Designing a minibinder for a Wohlfahrtiimonas helix-turn-helix transcriptional regulator

Target sequence: MNTVTTTTTTVVEETVTRLDPLLTVQDLAEIFKMSEEHVKQRIVTQSDFPKPIRLTKNGYPRYKASEVQAFIDSRKEDPYGIN

Starting binder, 94 residues: SEQAKEELVGDVKQRLDSEMRHATGSINKALAAGGDDAAAKIEDVYNDAKDVAEALFKLVQPQVKSSAKVDGLLKSVVDDFLKKLLALKEKALS

Here is the predicted structure of the unmutated complex.
Amino acid sequence: MNTVTTTTTTVVEETVTRLDPLLTVQDLAEIFKMSEEHVKQRIVTQSDFPKPIRLTKNGYPRYKASEVQAFIDSRKEDPYGIN
Amino acid sequence: SEQAKEELVGDVKQRLDSEMRHATGSINKALAAGGDDAAAKIEDVYNDAKDVAEALFKLVQPQVKSSAKVDGLLKSVVDDFLKKLLALKEKALS
């Protein structure tokens, strides 16, 4: 179903907080069309890449999808060329 | 609202489906690589995914427990994941 998004902010119940999905390195590899090794070595190590979330001391890293999207957006070429 | 609670449980299901794919892929890699530490890696993958599911349950249940229907749905989603996850580990270690 194609829904035209009306940005009318309705005051709807705010008692339920939707989850921000967490992405694994495997998910990032699929999103970026790269190997997991490339993601581990060259992408998540960048200083402006979101910090990982670990739910246990030795847990595998996860990344908030919204923060990864912000990283992607920050790398979008600006058509106005502002430096 | 009942719909918002159902959507939140849908978020949990989507996340657990992603966690199952991650666990499956990680266990398959540990098996293919072999070595003396394969069993330890498999156990680490299992414990990590289990901890995620338990953390999601603790985070989400207070938001939906007022609806017996949605609370039951959440428990079912988490229990199904944990059963599949345990089966995955047991098969890998057999």

The binder's first two helices lie against a site made largely of target loops. At one end, the target offers hydrophobic V16 and L19 beside charged R18. Farther along are its L22, T24 and Q26, and a loop carrying L55, Y60 and R62. All structures and binding effects here are computed predictions, and experiments might show otherwise.

1. Binder H22 rests against target T24, Q26 and Y60. If we swap in H22D, does the binder hold on any differently? Result: Yes, it is predicted to lose hold, so H22 stays. No reliable bound position emerges, suggesting that nothing in this design makes up for the lost ring.

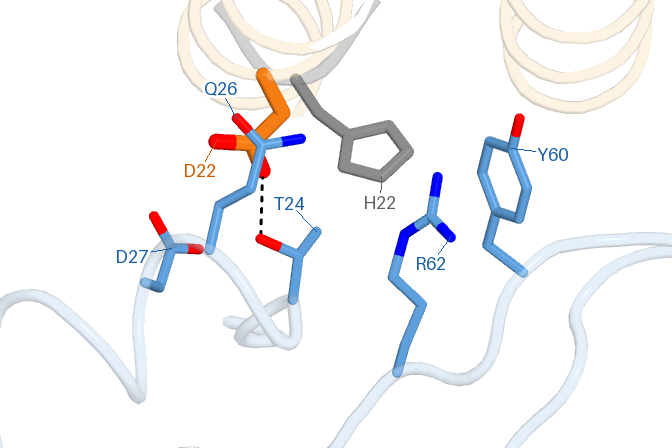
H22D near target T24, Q26, Y60 and R62, with the old side chain gray, the new one orange and target residues blue. Dashes in these pictures mark polar contacts in a single prediction; the text counts only contacts that most of the models share.

2. Binder L59 only grazes target L19. If the best design so far acquires L59S, which way does binding move? Result: Probably nowhere; the prediction stays flat, and L59 is retained. Serine finds no lasting partner, and binder H22 and S26 lose their contacts with target Q26. The leucine's light touch seems to contribute little.

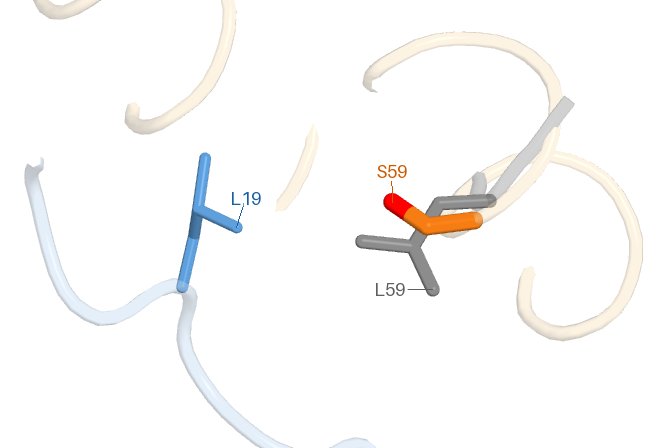
L59S beside target L19.

3. Binder D11 lies against target R18 and L19, forming a salt bridge with the arginine and a hydrogen bond to the leucine's backbone. Does D11S help, hurt or make no difference? Result: It hurts predicted binding and is dropped. The binder cannot be placed with confidence, probably because serine lacks the charge and reach to serve both partners.

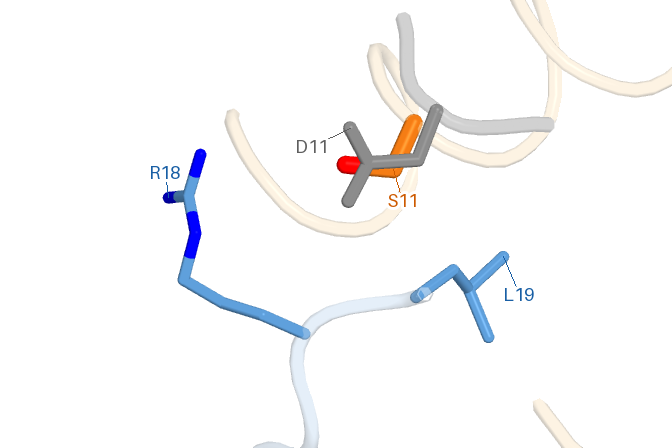
D11S with target R18 and L19.

4. Binder L8 nestles against target V16 and L19. Is the L8Y variant a weaker or stronger partner? Result: Weaker, by prediction, so leucine remains. The modelled complex is uncertain. A bulky ring with a polar tip may fit poorly on this small hydrophobic patch.

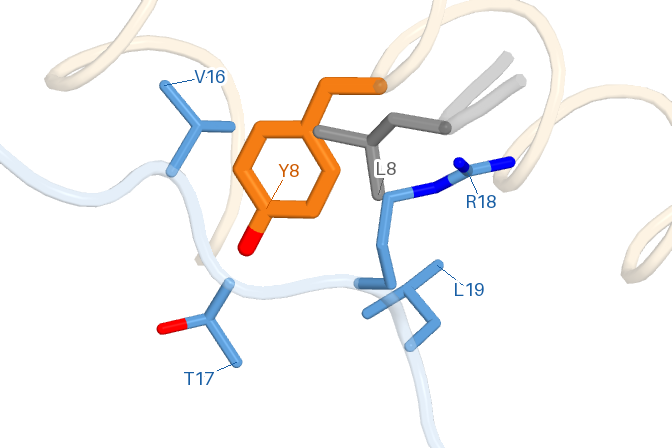
L8Y with target V16, T17, R18 and L19.

5. Binder S26 hydrogen-bonds to target Q26. Does swapping in S26M change the binder's hold? Result: Not really; the computed hold is about the same, and the substitution is not kept. Methionine leans on target Y60 instead, perhaps trading a polar contact for a hydrophobic one of similar worth.

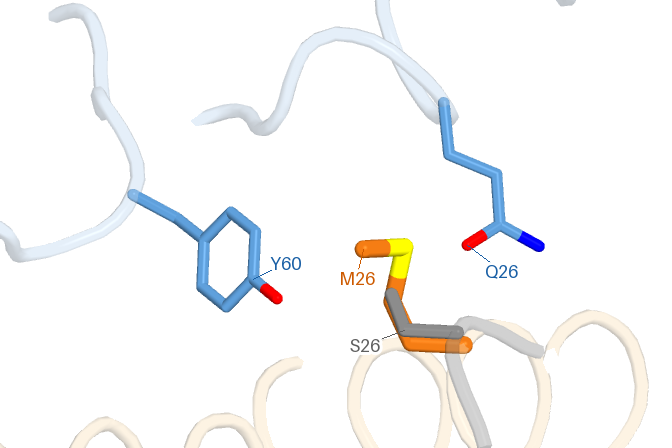
S26M with target Q26 and Y60.

6. Binder E19 forms a salt bridge with target R62. Which direction would binding take with E19A? Result: Upward, the prediction says, making this the best design so far. Alanine has no stable contact, but binder R15, a helical turn away, now touches target L19 and hydrogen-bonds to the backbone of target D20. Removing the glutamate may free R15 for interactions worth more than the salt bridge.

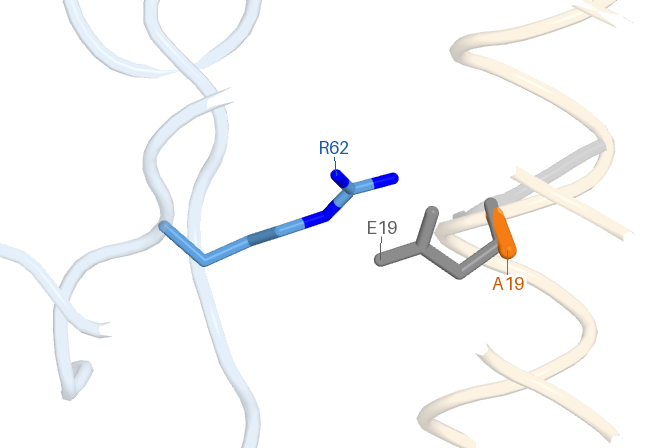
E19A beside target R62.

7. Binder H22 touches target T24, Q26 and Y60, while binder K29 pairs with the charge of target E36. How does H22I/K29N rate: helpful, harmful or neutral? Result: Very harmful to modelled binding, and neither substitution is kept. No dependable arrangement is found. Losing the ring, the salt bridge or both could be responsible.

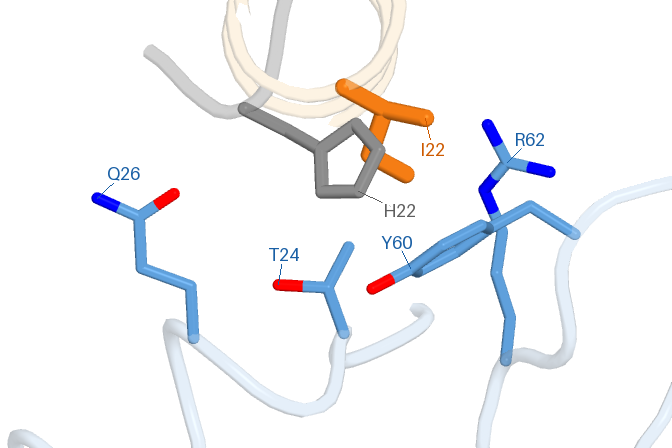
H22I with target T24, Q26, Y60 and R62.

8. Binder H22 still sits against target T24, Q26 and Y60. Does H22N alone make a weaker or stronger partner? Result: A weaker one is predicted, so the E19A design stands. Its variant has no trustworthy docking position. Asparagine can hydrogen-bond, but probably cannot replace the ring's broad contact surface.

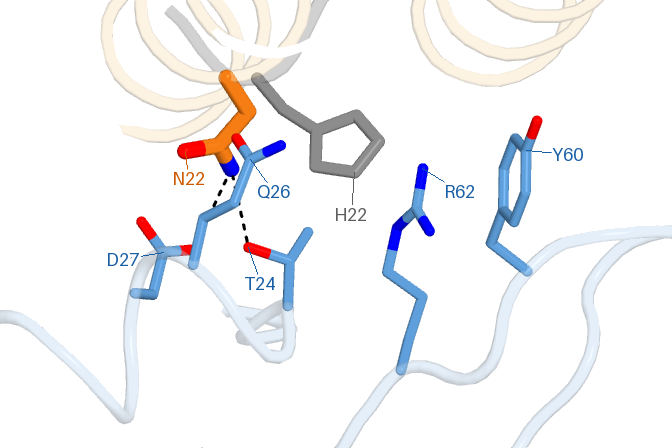
H22N among target T24, Q26, D27, Y60 and R62.

9. Binder S26 offers a hydrogen bond to target Q26. With S26E swapped in, does the binder hold on differently? Result: Yes, it is predicted to hold on better, and S26E joins E19A. Glutamate keeps the bond to target Q26, though it comes near the like charge of target E36. Its carboxylate may be a better acceptor, but the contacts do not clearly explain the gain.

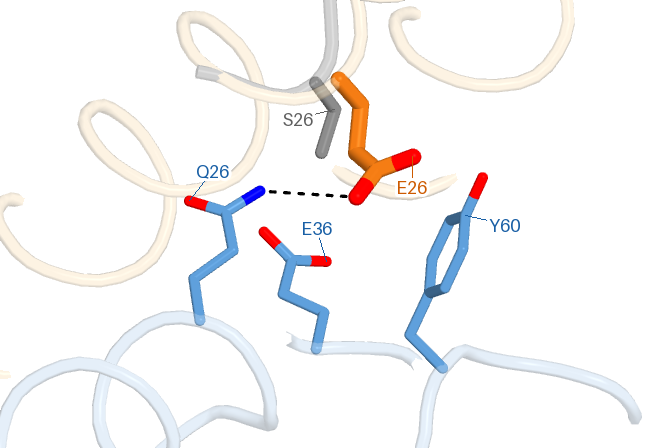
S26E with target Q26, E36 and Y60.

10. Binder L8 spans target V16 and L19. Suppose the best design so far takes on L8I: where does binding go? Result: Downward in the prediction, so L8 stays. Isoleucine keeps target V16 but loses L19, although binder E7 gains contact with target R18. Together with L8Y, this suggests that the patch needs leucine's shape as well as its hydrophobicity.

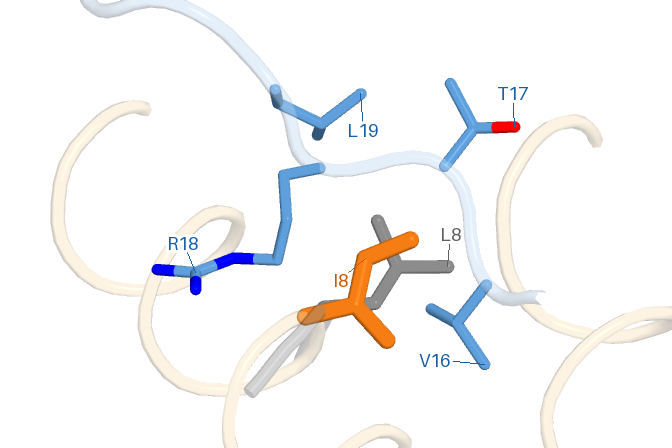
L8I alongside target V16, T17, R18 and L19.

11. Binder D11 retains its salt bridge to target R18, and its packing and backbone hydrogen bond with target L19. With E19A/S26E present, is D11S helpful, harmful or neutral? Result: It hurts computed binding badly and is discarded. Again no convincing complex forms, supporting the idea that this aspartate is an anchor.

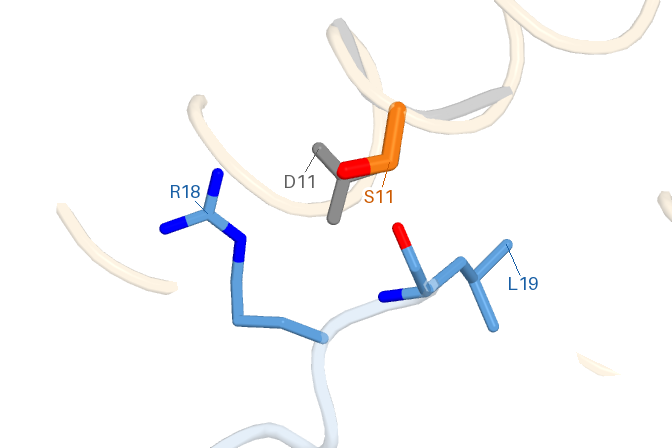
D11S laid onto the earlier design's pose, with target R18 and L19.

12. Binder H22 contacts target T24, Q26 and Y60, and now also makes a backbone hydrogen bond with that glutamine. Is the H22Q variant a weaker or stronger partner? Result: Much weaker, as modelled, and it is set aside. Glutamine touches only target Y60, and binder E26 loses its bond to target Q26. Binder A4, E7 and D48 gain contacts with target V16, R18 and T56 respectively, apparently too little to compensate.

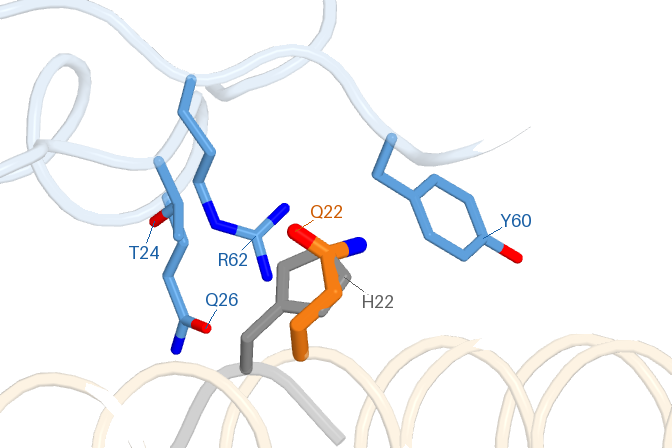
H22Q with target T24, Q26, Y60 and R62.

13. Binder H22 has those same contacts with target T24, Q26 and Y60. If we swap H22D into the E19A/S26E design, does the hold change? Result: Yes, the predicted hold improves, and H22D is carried forward. The binder shifts, and aspartate meets target G59, hydrogen-bonds to the backbone of target Y60 and forms a salt bridge with target R62. Binder A4 and E7 settle against target V16 and R18, while binder R21 approaches the like charge of R62. Binder E26 loses its bond to target Q26 but escapes target E36, which also loses its salt bridge to binder K29. The same substitution hurt in design 1, so context matters. Plausibly, removing binder E19 leaves target R62 free for a new acidic partner, though S26E may also contribute.

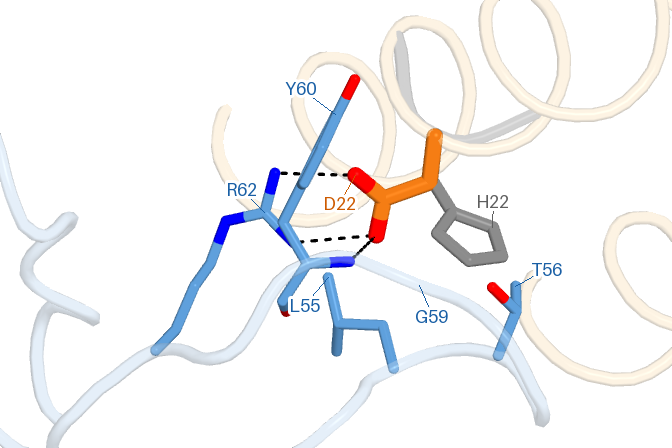
H22D with the old binder laid onto the new pose, showing target L55, T56, G59, Y60 and R62.

14. Binder R15 lies along target L19 and L22 and hydrogen-bonds to the backbone of target D20. Which way would R15Y move binding? Result: Upward, according to the prediction, and it is kept. Tyrosine preserves those interactions and also presses against target D20 and L55. An aromatic ring likely suits this leucine-rich surface better than a charged chain.

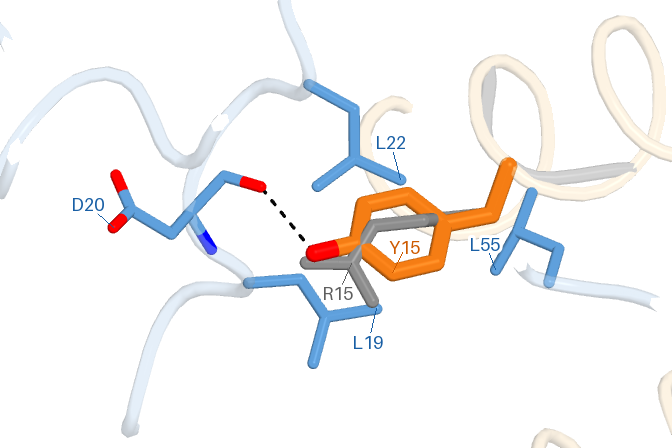
R15Y among target L19, D20, L22 and L55.

15. Binder D44, on the second helix, forms a salt bridge with target K57. Does D44E help, hurt or change nothing? Result: It is neutral for predicted binding, so D44 remains. Glutamate makes the same bridge, suggesting that the flexible lysine accommodates either length.

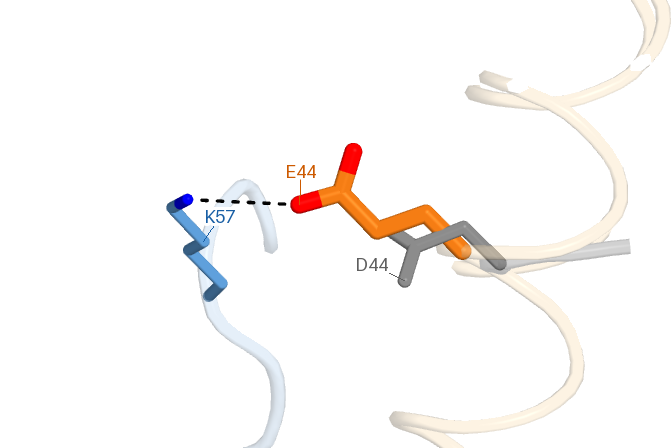
D44E beside target K57.

16. Binder G25 has no consistent target contact, and binder L59 just brushes target L19. Is the G25D/L59K variant a weaker or stronger partner? Result: Stronger, by computation, and both substitutions are kept. Binder D25 touches and hydrogen-bonds to target Y60, against which binder D22 now also rests. Binder K59 lies against target L19, presumably through its hydrocarbon stem. Either substitution or both could supply the gain.

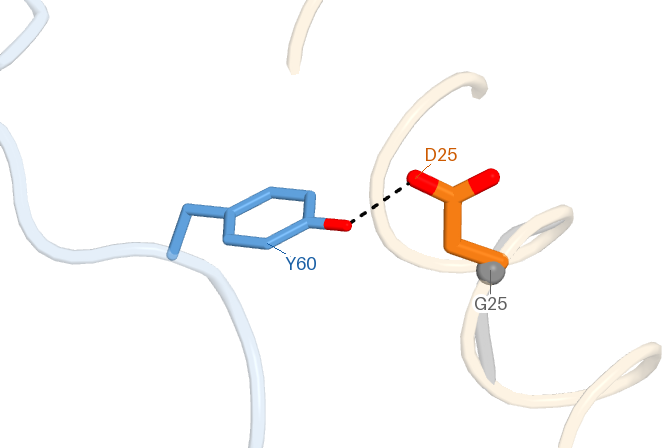
G25D beside target Y60.

The best design overall carries R15Y/E19A/H22D/G25D/S26E/L59K. It is predicted to bind far better than the start, with a confidently modelled interface.

Final sequence: SEQAKEELVGDVKQYLDSAMRDATDEINKALAAGGDDAAAKIEDVYNDAKDVAEALFKKVQPQVKSSAKVDGLLKSVVDDFLKKLLALKEKALS

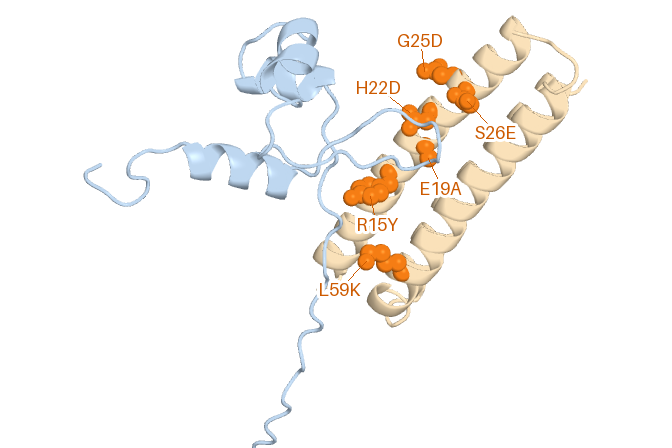
The final complex, with the target pale blue, the binder pale orange and side chains that differ from the start as orange spheres.

What does this target want from a binder? The predictions favor a first helix with leucine at 8 against target V16 and L19, aspartate at 11 engaging target R18 and the L19 backbone, and tyrosine at 15 covering target L19, L22 and L55. They favor aspartate at binder position 22, facing target R62 and the Y60 backbone, once the binder has alanine at 19 and glutamate at 26. Binder D25 and K59 are supported as a pair, and either acid at binder position 44 serves target K57.

On the binder, the predictions discourage tyrosine or isoleucine at 8, serine at 11, and asparagine or glutamine at 22. They also argue against keeping glutamate at 19 merely for its salt bridge, or introducing aspartate at 22 without the neighbouring changes.